Scientist: How can a binder cover exposed hydrophobic strands and neighbouring helices while accommodating the charges around them? That is the problem posed by this bacterial PqqD family protein.

The target is: MRRFNQGYFQKAGYSTQKRKGMTDPVYKQNKEVIFRQEQEEAILFNPDNSDIVFINSTGCFIWDLCNGKNSQKDIIDTMLNEFDTTKDKAEEDLSKFLSDLESRKFVEKVQ

The starting 83-residue minibinder, our first baseline, is: MDFKLSKFSFRLFRKFVKEQGKEKAKKSKGGSKREKAKLVMKAVLKIINAAVERFGDQITEEQVFELEVDVLEIIRDVLEEEQ

A model of the two together, with the target as the first chain:
Amino acid sequence: MRRFNQGYFQKAGYSTQKRKGMTDPVYKQNKEVIFRQEQEEAILFNPDNSDIVFINSTGCFIWDLCNGKNSQKDIIDTMLNEFDTTKDKAEEDLSKFLSDLESRKFVEKVQ
Amino acid sequence: MDFKLSKFSFRLFRKFVKEQGKEKAKKSKGGSKREKAKLVMKAVLKIINAAVERFGDQITEEQVFELEVDVLEIIRDVLEEEQ
């Protein structure tokens, strides 16, 4: 009986699910970032690089989901359930938002 | 349009600066009032400078002046805690 050694030697990278065709990263809030919400808007401040943004209630919703457990697909599914949006628009908006937050070091990919 | 990022909110930012000044003062227990005041000033000015850098075209000169007054009031309160 022949056995492929695929899963046993992919320690540096966990097996990527090829059927999705895209990377499905998990994001986690940077613990040094200060989050301050009032009603339907909030501030994110990173004291390490002095970057600051304001986010609306949808941004706060996504920020709360960046907990190290939700993949980008998981967040999109939640957005489709909670907001009046389409999959294509949710994917575009989420990708732009997470890329912006990551570039400012408000979130980081889980390794 | 990115509906997750919002425009500058002076009202929220002003509250944020004051709250961060108070939190920094609370965390700085055990130092002299002068040393505490320096740490608090550094912390709040860092936040204000970050906002000016990112949102300078959305912040009026009147708003900058109000923030400057707020910083002075925060520092005075630290220096005069026993009042």
């Amino acid at each position: 009986m022949r056995r492929f050694n695929q899963g046993y030697f992919q320690k540096a990278g966990y097996s990527t699910q090829k059927r999705k065709g895209m990377t499905d990263p998990v994001y986690k809030q940077n613990k040094e970032v200060i989050f301050r919400q009032e009603q339907e808007e909030a501030i994110l401040f990173n004291p390490d690089n002095s970057d600051i943004v304001f986010i609306n209630s949808t941004g706060c919703f996504i920020w709360d989901l960046c907990n190290g457990k939700n993949s980008q697909k998981d967040i999109i599914d939640t957005m489709l359930n909670e907001f009046d949006t389409t999959k294509d628009k949710a994917e575009e908006d989420l990708s732009k938002f997470l890329s912006d937050l990551e570039s400012r070091k408000f979130v980081e990919k889980v390794q | 349009m990115d509906f997750k990022l919002s425009k500058f909110s002076f009202r929220l930012f002003r509250k944020f600066v004051k709250e961060q000044g108070k939190e920094k003062a609370k965390k700085s227990k055990g130092g002299s009032k002068r040393e505490k005041a320096k740490l608090v000033m550094k912390a709040v000015l860092k936040i204000i400078n970050a906002a000016v850098e990112r949102f300078g075209d959305q912040i009026t000169e009147e708003q900058v002046f109000e923030l400057e007054v707020d910083v002075l009031e925060i520092i005075r309160d630290v220096l005069e805690e026993e009042q």

Colleague: The structures, and every gain or loss in binding, are computed rather than measured.

Scientist: Hypothetically, would the binder substitutions L5Y, K36R and R54E make binding worse or better?

Colleague: Neither, by prediction. Binder Y5 trades target V53 and F97 for the area around F54. Binder E54 pairs with target R104 but sits near acidic D51, perhaps an even exchange. Binder position 36 makes no steady contact.

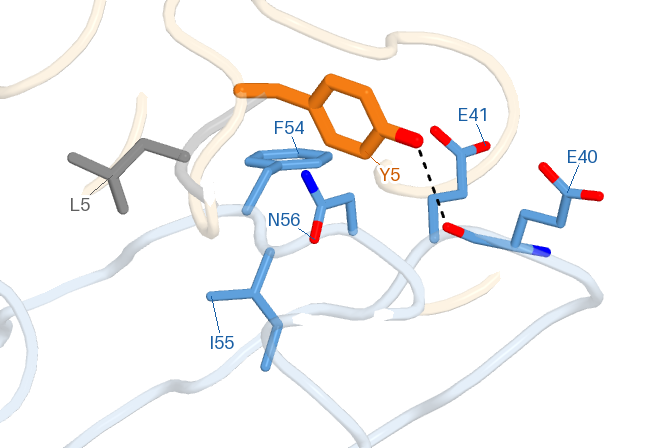
L5Y near target E41, F54 and N56, with the old binder overlaid on the new pose (old side chain gray, new orange, target blue). Each close-up shows one of several predicted models, with close polar atoms joined by dashes; the description keeps to bonds found in a majority of the models.

Scientist: Do E19R, A50M and F55Y push affinity up or down?

Colleague: Far down, as modelled. Binder M50 and Y55 add contacts, but E19R turns a salt bridge with target R36 into a meeting of positive charges, a plausible cost.

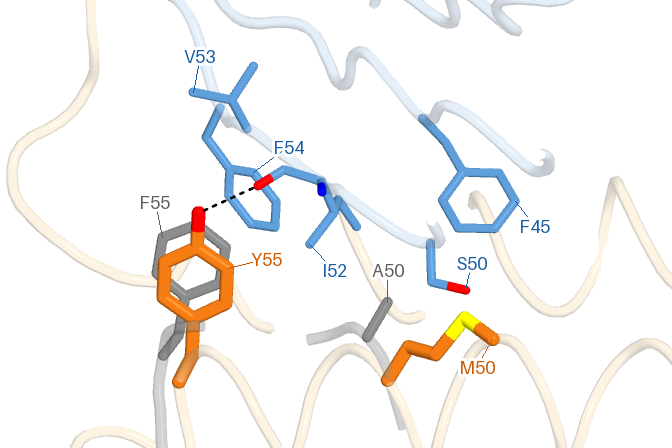
F55Y and A50M beside target F45, S50, I52 and F54.

Scientist: Do L5E, F8L and E19R undermine what the baseline does well?

Colleague: Yes, predicted binding weakens. Binder R19 again faces target R36, while binder E5 leaves target V53 and F97 and approaches E41. Both suggest charge repulsion.

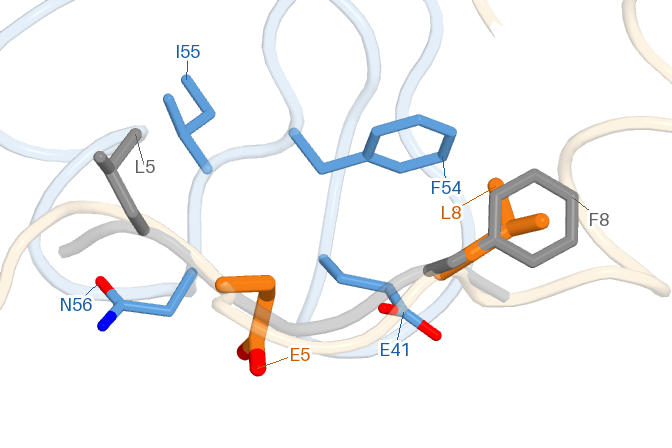
L5E and F8L near target E41 and F54, old binder overlaid.

Scientist: How would you describe the impact of L5M, S9A and K46E?

Colleague: Negative, the predictions suggest. The binder shifts, and its position 5 loses target V53 and F97. Alanine cannot keep serine's hydrogen bond to target E41, and binder E46 bonds to target S50 instead of P47.

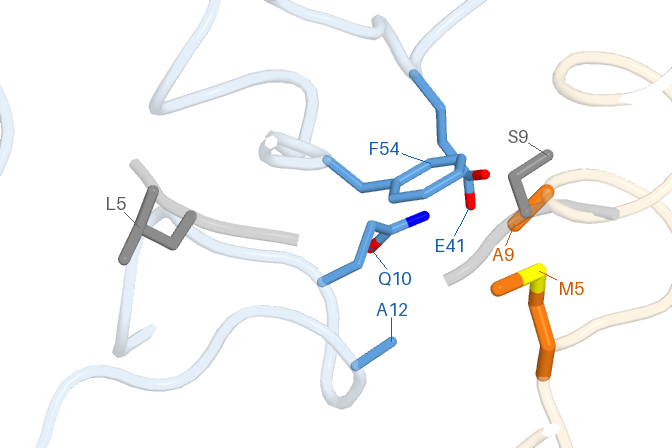
L5M and S9A near target E41 and F54, old binder overlaid.

Scientist: Would M1R, F16L and Q20M make a worse binder or a better one?

Colleague: Far worse, by prediction. The smaller binder L16 no longer reaches target F45, and binder F13 loses target I52 and F54. Thinner coverage of the strands may be responsible.

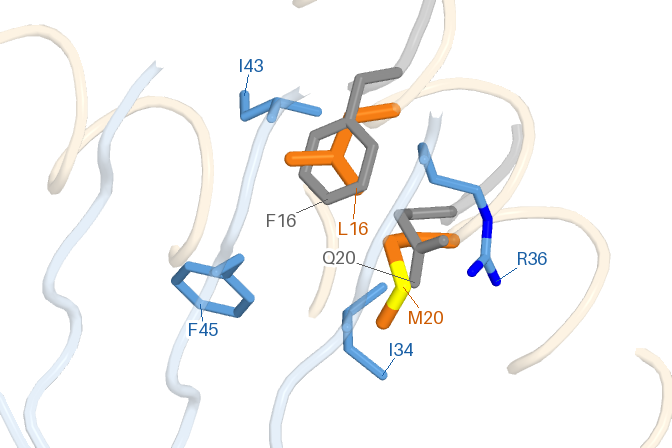
F16L and Q20M beside target I34, R36, I43 and F45.

Scientist: In your opinion, do F3M, S9T and R54M move affinity up or down?

Colleague: Sharply down, as computed. Binder position 3 gives up target N56, T58 and D93, and the pose moves. Binder M54 loses arginine's hydrogen bond to the target I52 backbone, although binder T9 still bonds to target E41.

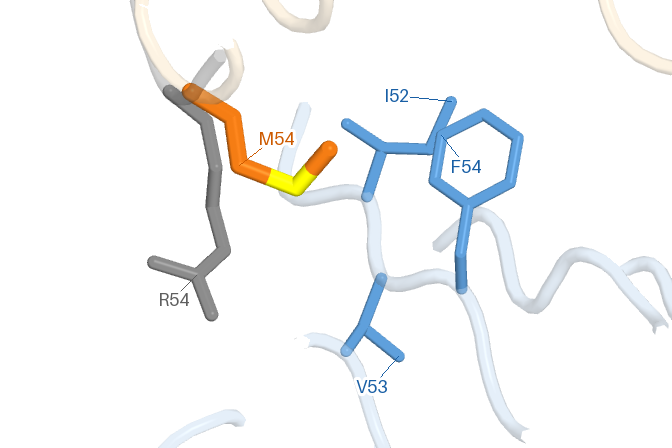
R54M near target I52, V53 and F54, old binder overlaid.

Scientist: Do E19D, F55Y and E81G undermine the baseline?

Colleague: No, this mutant is predicted to keep pace. Aspartate preserves the salt bridge to target R36, and tyrosine adds a hydrogen bond to the target F54 backbone. Binder position 81 stays uninvolved.

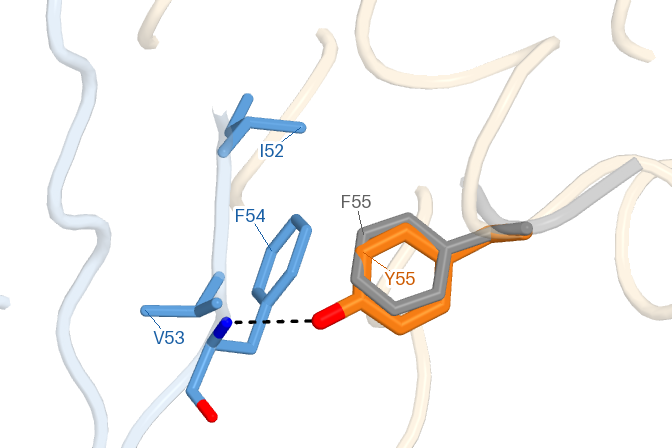
F55Y beside target I52, V53 and F54.

Scientist: What impact do K4Y, L12Q and F13M have?

Colleague: Negligible, as modelled. Binder Y4 exchanges bonds with target N56 and D93 for one with D100. Binder Q12 packs less but hydrogen-bonds to target E41, and binder M13 loses target I43. Gains may offset losses.

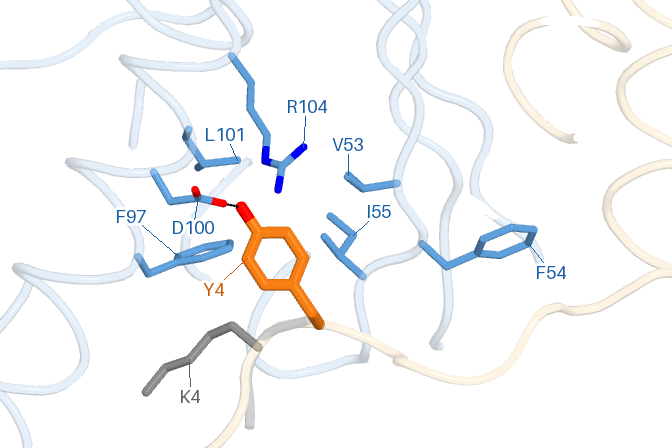
K4Y among target V53, I55, F97 and D100.

Scientist: Would binding be worse or better with L5R, F16Y and R54L?

Colleague: Far worse, by prediction. Binder R5 leaves target V53 and F97 to pair with E41, and binder L54 loses the hydrogen bond to target I52. Binder Y16 keeps phenylalanine's partners, so the contacts point more toward the other two substitutions.

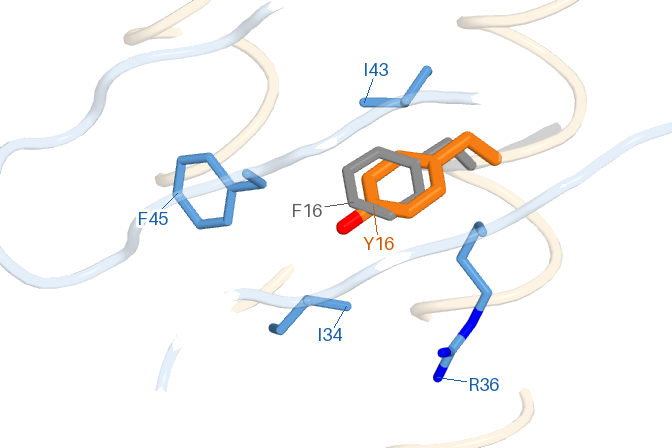
F16Y beside target I34, R36, I43 and F45.

Scientist: I'd welcome your opinion on whether L5Y, L12F and F55Y push affinity up or down.

Colleague: Up, as computed, and this mutant becomes the baseline. Binder F12 keeps leucine's partners and adds target Q37 and E38, suggesting that a broad ring suits these strands. Binder Y5 this time stays against target V53 and F97 and hydrogen-bonds to D100, while binder Y55 bonds to the target F54 backbone. Any of the three may contribute.

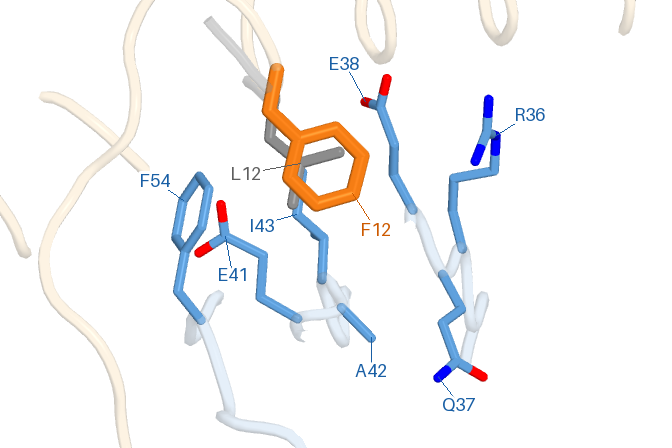
L12F against target R36, Q37, E38, I43 and F54.

Scientist: Do M1Q, S28V and R54E undermine this new baseline?

Colleague: No, predicted binding holds level. Binder position 54 switches its salt bridge from target D51 to R104, leaving a like charge nearby either way. Neither of the other new residues holds a steady contact.

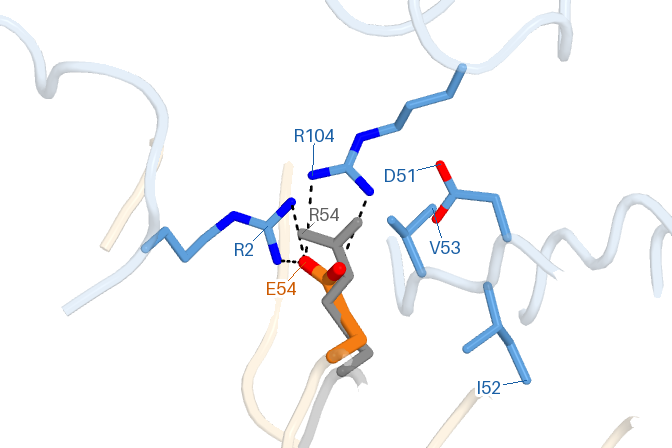
R54E near target D51, I52 and R104.

Scientist: How would you describe the effect of F3L, K4Y and Y5F?

Colleague: Negligible, the predictions suggest. Binder Y4 replaces the salt bridge to target D93 with packing that extends to M79. Binder F5 loses its hydrogen bond to target D100 but keeps its hydrophobic partners, so that bond seems dispensable here.

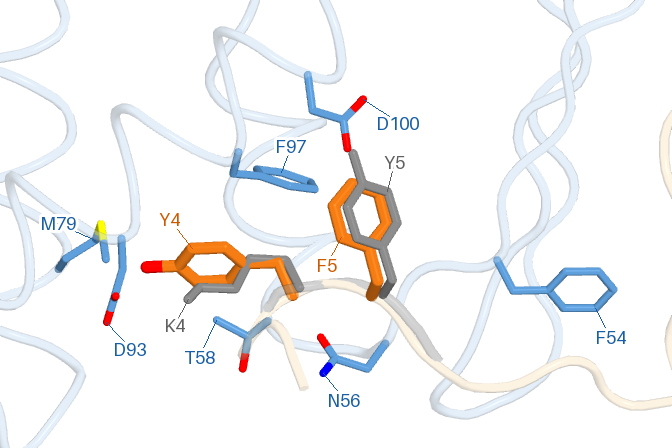
K4Y and Y5F near target M79, D93, F97 and D100.

Scientist: Hypothetically, would D2H, F13M and Y55V leave binding worse or better?

Colleague: Far worse, as modelled. Binder M13 and V55 both lose target I52, and the short valine also forfeits target V53 and the hydrogen bond to F54. Uncovering this hydrophobic strand probably hurts.

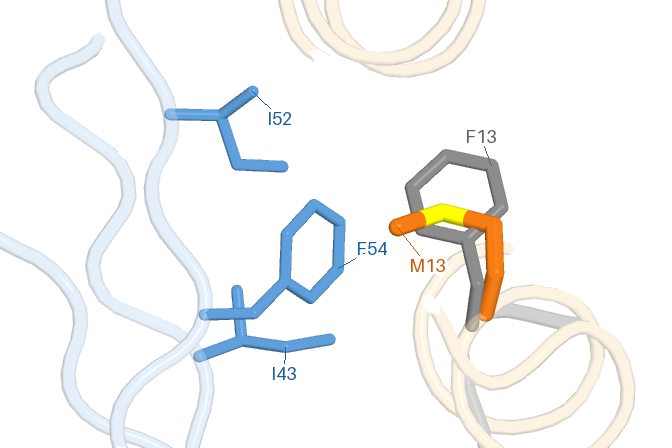
F13M beside target I43, I52 and F54.

Scientist: Which way do F12N, F13Y and K15I push affinity?

Colleague: Steeply down, by prediction. Where phenylalanine spreads across the strands, binder N12 reaches only target E38. K15I also removes a salt bridge to that glutamate, while binder Y13 keeps its contacts.

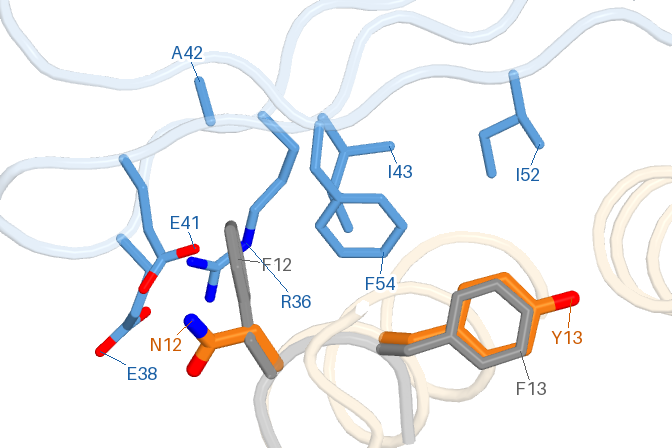
F12N and F13Y near target E38, I43, I52 and F54.

Scientist: Do F8M, F12T and Y55W undermine what already works?

Colleague: Yes, severely, as computed. Binder T12 loses target R36, Q37 and A42, and binder W55 lacks tyrosine's hydrogen bond. Binder Y5 also slips off target V53 and F97, so the damage may extend to the loop.

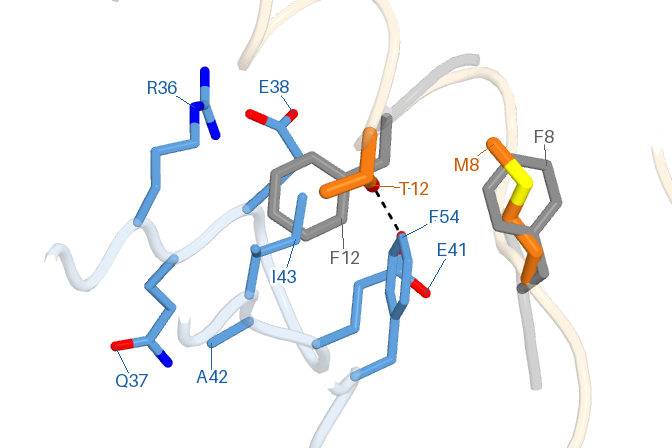
F12T and F8M near target R36, E41, I43 and F54.

Scientist: How would you describe the impact of K4F, S9N and R54E?

Colleague: Positive, by prediction, and all three are carried forward. Binder F4 gives up the salt bridge to target D93 but keeps the backbone bond to N56 and adds M79 and L94, hydrophobic partners suited to a ring. Binder N9 hydrogen-bonds to target E41, which serine only grazes, and binder E54 pairs with target R104. Earlier mutants with R54E come out level, hinting that the other two matter more.

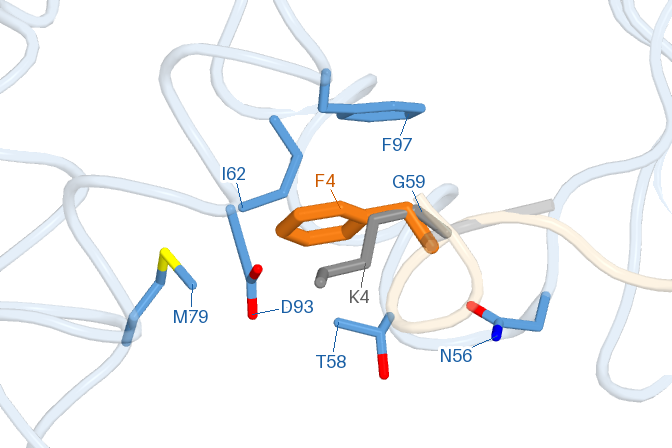
K4F among target N56, I62, M79, D93 and F97.

Scientist: Which design comes out best overall?

Colleague: That one, predicted to bind far better than the start, with a confidently modelled interface. It carries K4F, L5Y, S9N, L12F, R54E and F55Y.

Its sequence is: MDFFYSKFNFRFFRKFVKEQGKEKAKKSKGGSKREKAKLVMKAVLKIINAAVEEYGDQITEEQVFELEVDVLEIIRDVLEEEQ

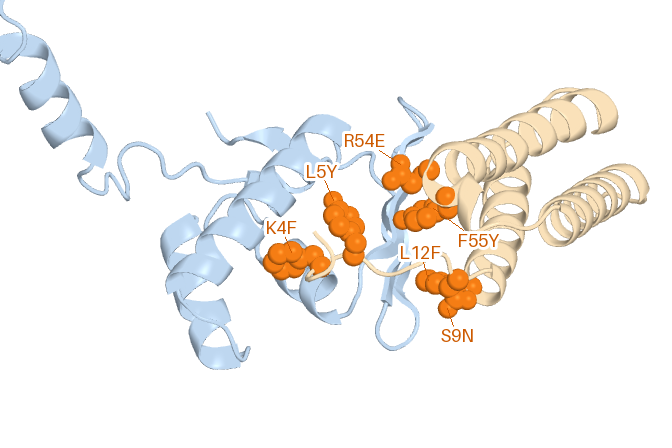
The final complex, target pale blue and binder pale orange, with side chains changed from the start as orange spheres.

Scientist: So what does this target want from a binder?

Colleague: The predictions favor aromatic coverage edged with polar bonds, though no substitution is tested alone. Binder F4 and Y5 pack against the target's helices around F97, with the loop's backbone bonded to target F54 and N56. Binder F12, F13, F16 and Y55 cover the strands at target I43, F45, I52 and F54. At the rim, they favor a hydrogen-bonding side chain at binder position 9 for target E41, a positive one at 15 for target E38, and an acid at 19 for target R36. Binder position 54 accepts either charge.

The things to avoid in the binder, judging from mutants predicted to be weaker, are arginine at 19, hydrophobic residues at 54, smaller aliphatic residues at 16 or 55, and short polar residues at 12, although the longer glutamine is tolerated there in one mutant. At position 5, every mutant with a flexible or charged replacement (methionine, glutamate or arginine) is expected to bind worse.